# Mutations in an antibody Fv modelled against Patulibacter thioredoxin

Target, thioredoxin from Patulibacter: MAGSVPEVTDTNFQAEVIEHDQATLVDFWAPWCGPCRAVSPVLEEIDGEREDVRVVKLNTDDNQQTAAKYGIMSIPTMIVFKNGQAVGQIVGAMPKPRLNAEIDRILA

Starting Fv, with heavy and light chains each numbered sequentially: VH: QVQLQQPGAELVKPGASVKLSCKASGYTFIIHAMHWVKQRPGRGLEWIGRIIPSIVDIAYNEKFKSKATLQVDKPSSTAYMQLSSLTSEDSAVYYCARRAYKRLRVFAYWGQGTTLTVSS VL: QAVVTQESALTTSPGETVTLTCRSSTGAVTDGNSANWVQEKPDHLFTGLIGGTSNRVPGVPARFSGSLIGDKAALTITGGQTEDEAIYFCALSKNKLWVFGGGTKLTVL

Predicted starting complex, target first:
Amino acid sequence: MAGSVPEVTDTNFQAEVIEHDQATLVDFWAPWCGPCRAVSPVLEEIDGEREDVRVVKLNTDDNQQTAAKYGIMSIPTMIVFKNGQAVGQIVGAMPKPRLNAEIDRILA
Amino acid sequence: QVQLQQPGAELVKPGASVKLSCKASGYTFIIHAMHWVKQRPGRGLEWIGRIIPSIVDIAYNEKFKSKATLQVDKPSSTAYMQLSSLTSEDSAVYYCARRAYKRLRVFAYWGQGTTLTVSS
Amino acid sequence: QAVVTQESALTTSPGETVTLTCRSSTGAVTDGNSANWVQEKPDHLFTGLIGGTSNRVPGVPARFSGSLIGDKAALTITGGQTEDEAIYFCALSKNKLWVFGGGTKLTVL
């Protein structure tokens, strides 16, 4: 089991993301989503390499309240949280260099 | 290859402040925490704190919170630690250090250390 | 305020196995403390050996291994060599804060 990117849920989102003291990128995904599965290994690499952001994932089929709260209209969508606030988002799968560039822009 | 370059020595007077530098190369500076460690003869190592440059996220050992200020200059890939109100207790070798992969969580890369002497 | 305690000195011989330990004043050491082992040789030459309790840094000889033994973190050197004579520091983390031990001076005779 790869397990390198933790899952978060409707019940623990407040503690694991909003109240977390590190900037957190949340990957909103679903098992049926081909592009989500394509970007997942890229996000695992990023999580292992960067210390300025941690990556978690949320299954939108199982956690519809949080997905609705943040207006998730398509997947994959990644939202970066810092100090309890959504500070930017990235929509769609993309190669690692572009994904890193988007994260850099959001955290700037 | 990762390199952390520090000046070899600093001589300062009691009561002054000093800013110690650590110039990083061989990696993406802004995404990795830079740690600072104090070593006095016979006293082992003391962790002072760390800074993550991209987001300016700083954690201090409570013992050093009023003594040390961590800073970075992103364009030059240089980390700084300012030590204030210097006393003889601040005479030590100070290292910058970086952990390897986040998941390994090991202090793999060390500067050569700056020997700080606080002398009247 | 946590104190990390290590043996102050240990002596071994070439080819022998020696175990260094690392204890926390606040309770048992677990994987969550991410035990680190760092080697210091003259003149202030630091080498990271082990992180996350048991993860060996690439390039570190296989004779170095990390584990938990009882309530302590441990560095075991299996078949020690004369070049292993050094000071070994452990470090433990909690809530992103780190505490180093006092170091163990290992003599290889």

All structures and binding outcomes described here are computational predictions, and none was measured.

(1) The first design carried heavy I55->R, replacing a CDR-H2 isoleucine that lay against target D52, K82 and L107. The calculation disfavored it relative to the starting Fv, which remained the current lead. The variant could not be placed reliably on the target. Arginine may have been a poor neighbor for the hydrophobic L107 and the positive K82.

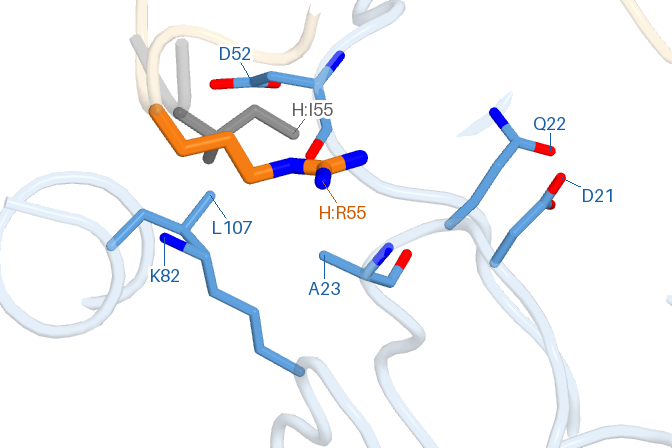
Heavy I55->R overlaid on the earlier pose near target D52, K82 and L107, with the old side chain gray, the new one orange and target residues blue. In every panel, a dashed line is a polar contact in that particular model; the discussion ignores those that don't recur across predictions.

(2) Heavy S54->L replaced a CDR-H2 serine that touched target D52 and hydrogen-bonded to it. This design was strongly disfavored, and no dependable binding geometry emerged. Leucine has no hydroxyl and probably put nonpolar bulk beside the carboxylate.

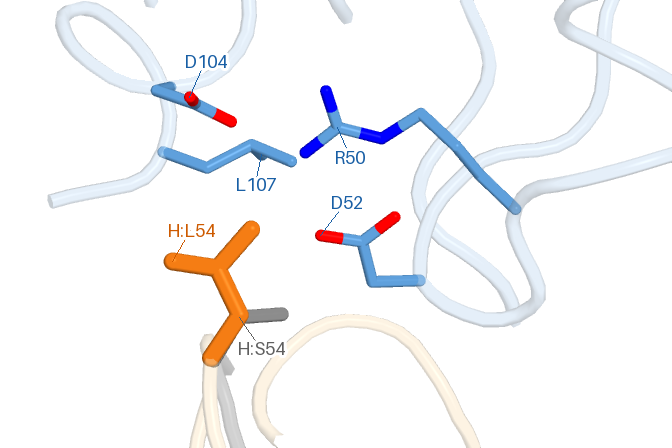
Heavy S54->L overlaid on the earlier pose near target R50, D52, D104 and L107.

(3) Heavy I31->L was combined with heavy D57->Y. I31, in CDR-H1, rested against target R50 and D52 and formed a main-chain hydrogen bond with E51, whereas D57 had no persistent target contact. The calculation strongly disfavored the pair. The modelled complex was uncertain, and neither mutation could be singled out as the cause.

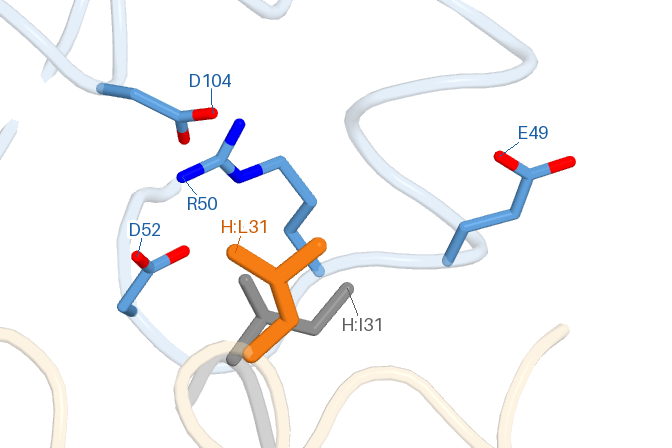
Heavy I31->L overlaid on the earlier pose near target E49, R50, D52 and D104.

(4) In CDR-H3, heavy Y101->R replaced a tyrosine lying against target E49. The design was favored and became the current lead. R101 only grazed target G48, while nearby heavy R103 gained contact with that glycine. These small changes hardly explained the result, although added positive charge plausibly suited a surface bearing D47, E49 and E51.

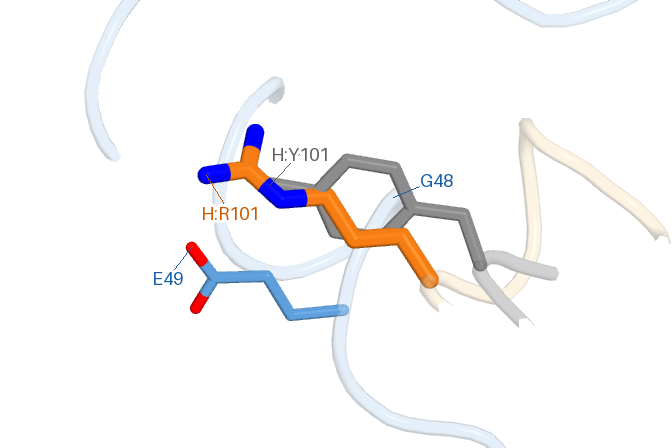
Heavy Y101->R beside target G48 and E49.

(5) Heavy I55->D put an acid in place of the isoleucine, which in the current lead touched target D52 and L107. The calculation strongly disfavored it and gave no trustworthy pose. Aspartate would be expected to repel D52 and offer little to L107. Together with design 1, this suggested that the site tolerated neither charge.

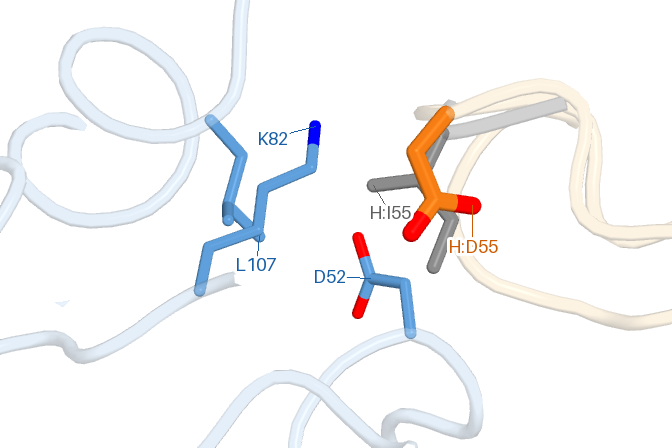
Heavy I55->D overlaid on the earlier pose near target D52, K82 and L107.

(6) Heavy I31->P altered the residue that contacted target R50 and D52 and bonded to the E51 backbone. It was disfavored. Proline still touched R50 and made main-chain hydrogen bonds with both E51 and D52, and heavy H32 gained a bond to the target E49 backbone. Packing against D52 was lost, but the contacts gave no clear explanation.

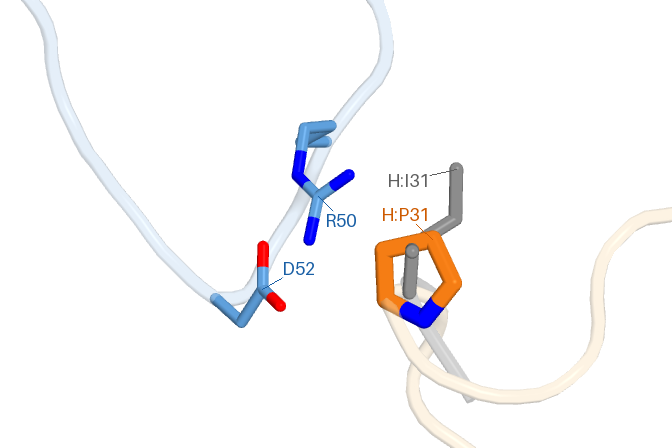
Heavy I31->P beside target R50 and D52.

(7) Light K96->R exchanged the CDR-L3 lysine that formed a salt bridge with target D21. The calculation was essentially indifferent, so the current lead kept its lysine. Arginine preserved the bridge and also leaned against target Q22, suggesting that either basic side chain could serve here.

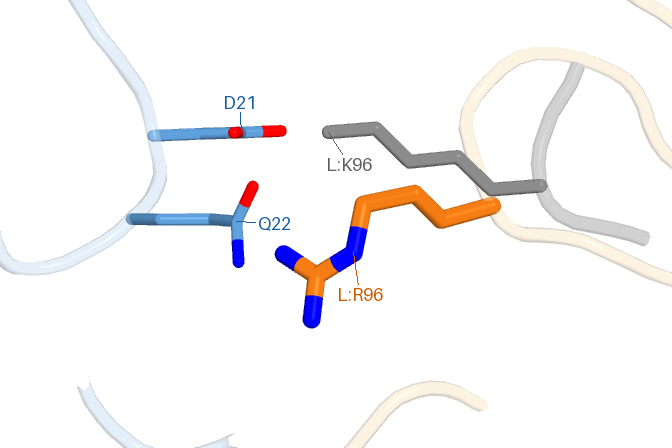
Light K96->R beside target D21 and Q22.

(8) Heavy S54->H was paired with heavy K102->Y. S54 hydrogen-bonded to target D52. K102, in CDR-H3, formed a salt bridge with target D47, bonded to the backbone of D47, G48, R50 and V53, and lay against G48 and E51. The design was strongly disfavored and had no well-defined pose. Either ring could have disrupted these polar contacts, and tyrosine also removed a positive charge.

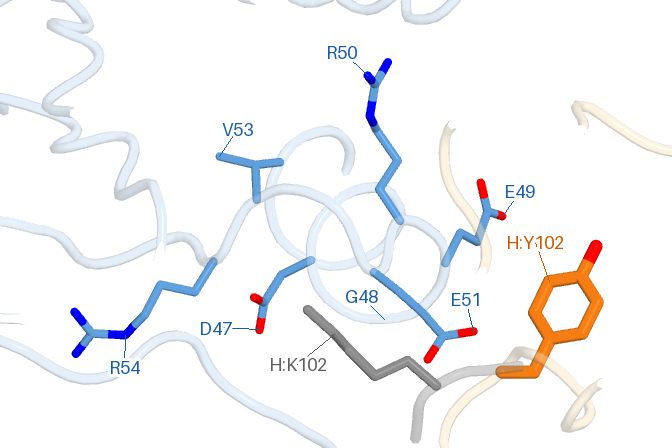
Heavy K102->Y overlaid on the earlier pose near target D47, G48, R50, E51 and V53.

(9) Heavy I31->Q placed an amide side chain where isoleucine met target R50 and D52 and bonded to the E51 backbone. Favored by the calculation, this design became the current lead. Glutamine kept the R50 contact and the E51 bond and added a hydrogen bond to target D104, while heavy K102 gained a main-chain bond with target E49. A longer side chain able to donate to D104 was the likely advantage.

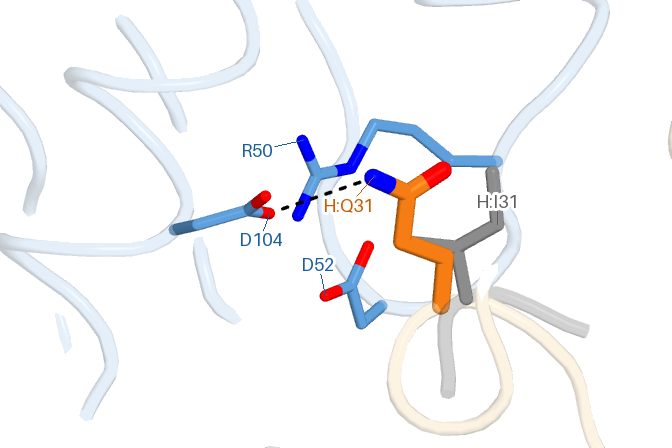
Heavy I31->Q beside target R50, D52 and D104.

(10) Heavy Q31->W and heavy H32->N were introduced together. Q31 touched target R50 and bonded to E51 and D104, while H32 only brushed target E49, R50 and E51. The calculation favored the pair, and both mutations were carried forward. W31 retained the glutamine's contacts, reached target N100 and added a main-chain bond with D52, and N32 settled against E51. Heavy K102 lost its bond with target E49, and heavy R103 lost contact with G48. The indole plausibly combined a broad packing surface with a donor for D104, but its contribution was not isolated.

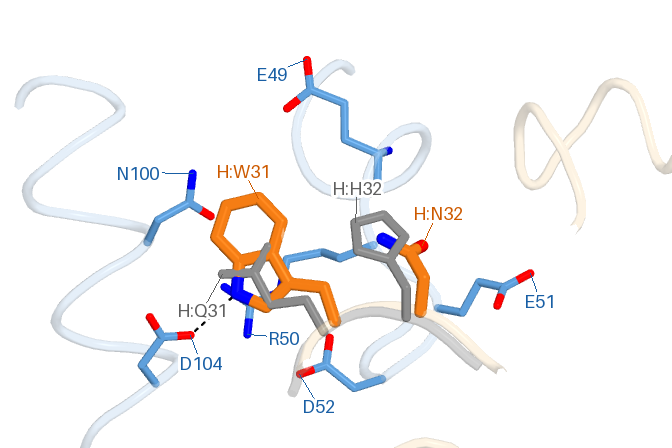
Heavy Q31->W and H32->N beside target E49, R50, E51, D52, N100 and D104.

(11) Two CDR-H2 residues were changed by heavy I52->P and heavy S54->A. I52 lay against target E51 and D52, and S54 hydrogen-bonded to D52. This combination was strongly disfavored, and its position on the target was unresolved. Loss of the hydroxyl, distortion of the loop by proline, or both may have been responsible.

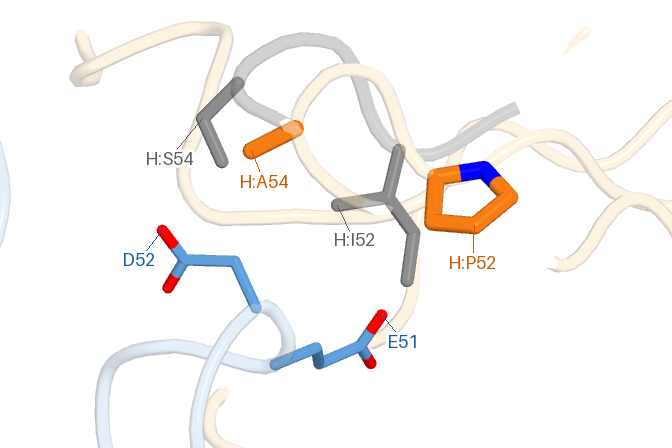
Heavy I52->P and S54->A beside target E51 and D52.

(12) Heavy A33->N enlarged a CDR-H1 residue whose backbone hydrogen-bonded to target E51. The calculation strongly disfavored it. The bond survived and asparagine pressed against E51, but heavy I55 lost contact with target D52. The extra bulk may have crowded the glutamate and shifted the neighboring loop.

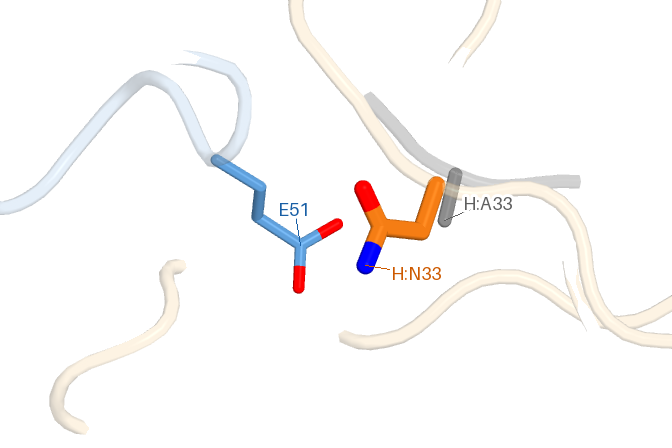
Heavy A33->N beside target E51.

(13) Heavy K102->N and light K96->D replaced the lysines that formed salt bridges with target D47 and D21, respectively. K102 also bonded to the backbone of target D47, R50 and V53. The design was disfavored. N102 retained only packing and a main-chain bond at target G48, and light D96 made no lasting contact. Losing positive charge opposite acidic residues was the probable cause, though the two effects could not be separated.

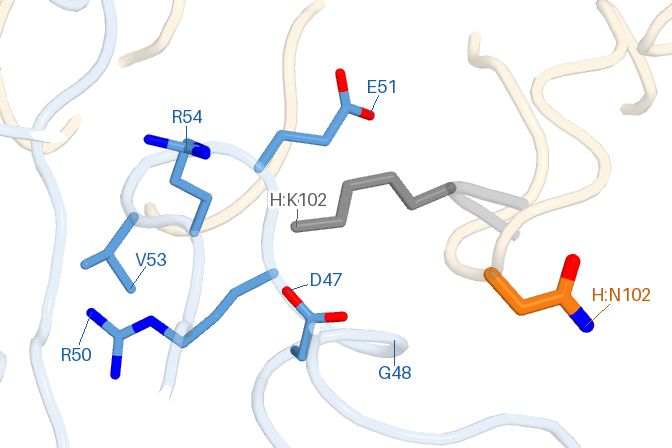
Heavy K102->N beside target D47, G48, R50, E51 and V53.

(14) Heavy S54->G was combined with heavy R99->Q. The serine hydrogen-bonded to target D52, and the CDR-H3 arginine formed a salt bridge with target E51. The calculation disfavored this design. G54 merely grazed target L107, Q99 touched E51 without an ion pair, and heavy K102 lost its hold on target D47. Heavy N32 gained hydrogen bonds to target E51 and the E49 backbone, and heavy R101 formed a salt bridge with E49, but these apparently did not compensate.

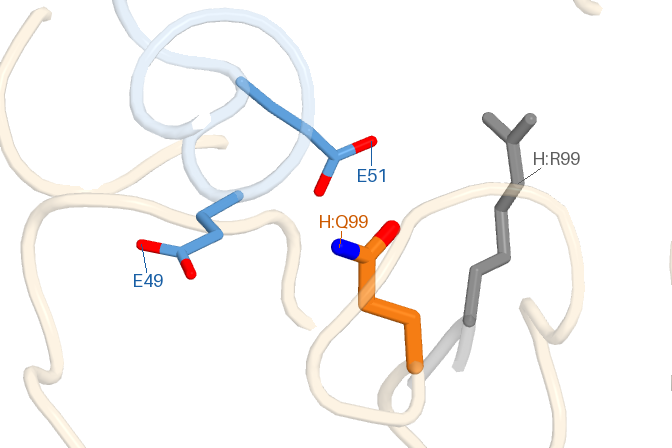
Heavy R99->Q beside target E49 and E51.

(15) Heavy W31->G and heavy I55->V shortened two side chains. W31 lay against target R50 and N100 and bonded to D104 and the backbone of E51 and D52, while I55 touched target D52 and L107. The pair was strongly disfavored and yielded no reliable arrangement of the complex. Removing the indole was the larger chemical change, but valine may also have contributed.

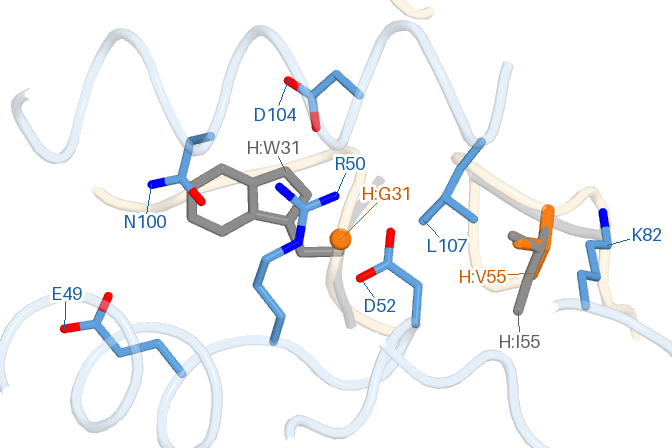
Heavy W31->G and I55->V overlaid on the earlier pose near target R50, D52, N100, D104 and L107.

(16) Heavy W31->V and heavy K102->H replaced the tryptophan spanning target R50, N100 and D104 and the lysine anchored at target D47. The calculation strongly disfavored the result. V31 touched R50 and D52 and kept the main-chain bonds, but reached neither N100 nor D104. H102 only skimmed target G48, and light K96 lost its salt bridge with target D21. Both mutations probably cost useful contacts.

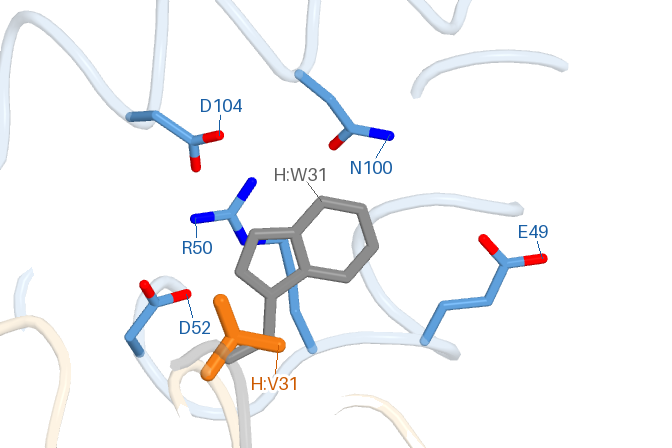
Heavy W31->V beside target R50, D52, N100 and D104.

(17) Heavy W31->T, made alone, replaced the indole that contacted target R50 and N100 and hydrogen-bonded to D104. It was strongly disfavored. Like valine, threonine touched R50 and D52 and preserved the main-chain bonds with target E51 and D52, but missed N100 and D104. This supported an important role for tryptophan and suggested that a hydroxyl on so short a side chain was no substitute.

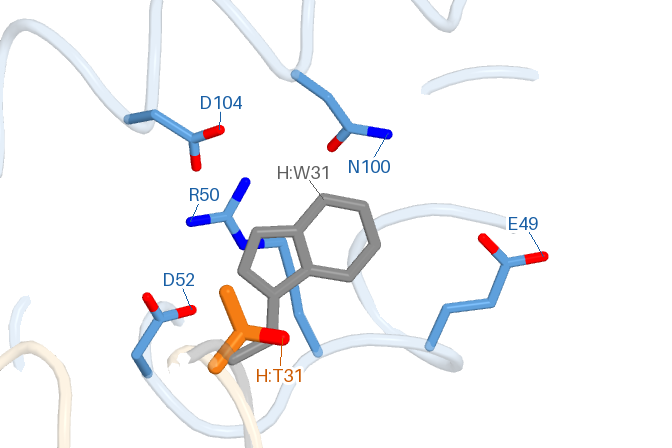
Heavy W31->T beside target R50, D52, N100 and D104.

(18) Heavy N32->F put an aromatic ring where asparagine rested against target E51. The calculation favored it, making it the current lead. F32 lay against both E49 and E51. Heavy I30 gained contact with target D104, heavy R101 touched E49, and heavy K102 recovered its main-chain bond with E49, although heavy I55 lost contact with target D52. The ring probably covered the aliphatic parts of the two glutamates and helped seat the adjacent loops.

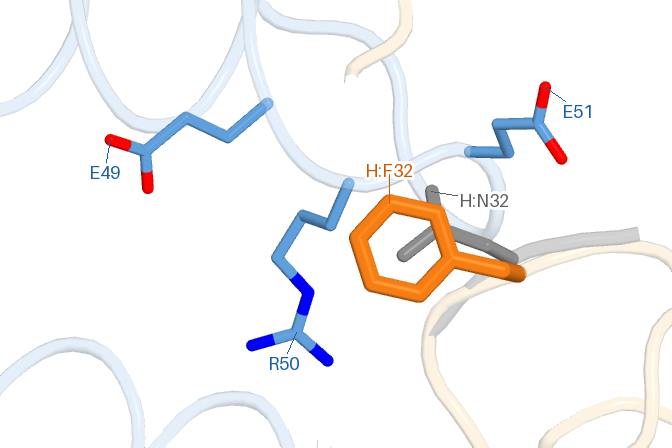
Heavy N32->F beside target E49, R50 and E51.

The best design overall was design 18, which differed from the start by heavy I31->W, H32->F and Y101->R. It was strongly favored over the starting Fv, and its interface was predicted with confidence.

Final Fv: VH: QVQLQQPGAELVKPGASVKLSCKASGYTFIWFAMHWVKQRPGRGLEWIGRIIPSIVDIAYNEKFKSKATLQVDKPSSTAYMQLSSLTSEDSAVYYCARRARKRLRVFAYWGQGTTLTVSS VL: QAVVTQESALTTSPGETVTLTCRSSTGAVTDGNSANWVQEKPDHLFTGLIGGTSNRVPGVPARFSGSLIGDKAALTITGGQTEDEAIYFCALSKNKLWVFGGGTKLTVL

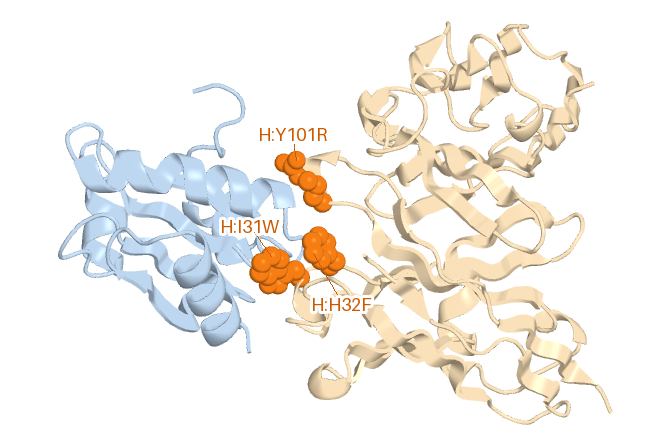
The final complex, with the target pale blue, the Fv pale orange and side chains differing from the start shown as orange spheres.

On this target, the predictions favored a binder that gripped the acidic stretch from D47 to D52 and extended to the helix bearing N100, D104 and L107. Heavy 31 did best with a long side chain able to donate a hydrogen bond to target D104, as in glutamine or tryptophan. Heavy 32 benefited from phenylalanine against target E49 and E51, while heavy 33 was better left as small alanine. In CDR-H2, the preferred arrangement kept heavy I52 and the hydroxyl of heavy S54 at target D52, with nonpolar heavy I55 against target K82 and L107.

Positive side chains were favored opposite the acids: heavy R99 at target E51, heavy R101 near E49, heavy K102 and R103 at D47, and lysine or arginine at light 96 for D21. Support for heavy R99 and K102 came from contacts and paired mutations, and heavy R103 was never varied. The predictions argued against short side chains or proline at heavy 31, added bulk at heavy 33 or 54, either charge at heavy 55, and removal of the basic residues that formed salt bridges.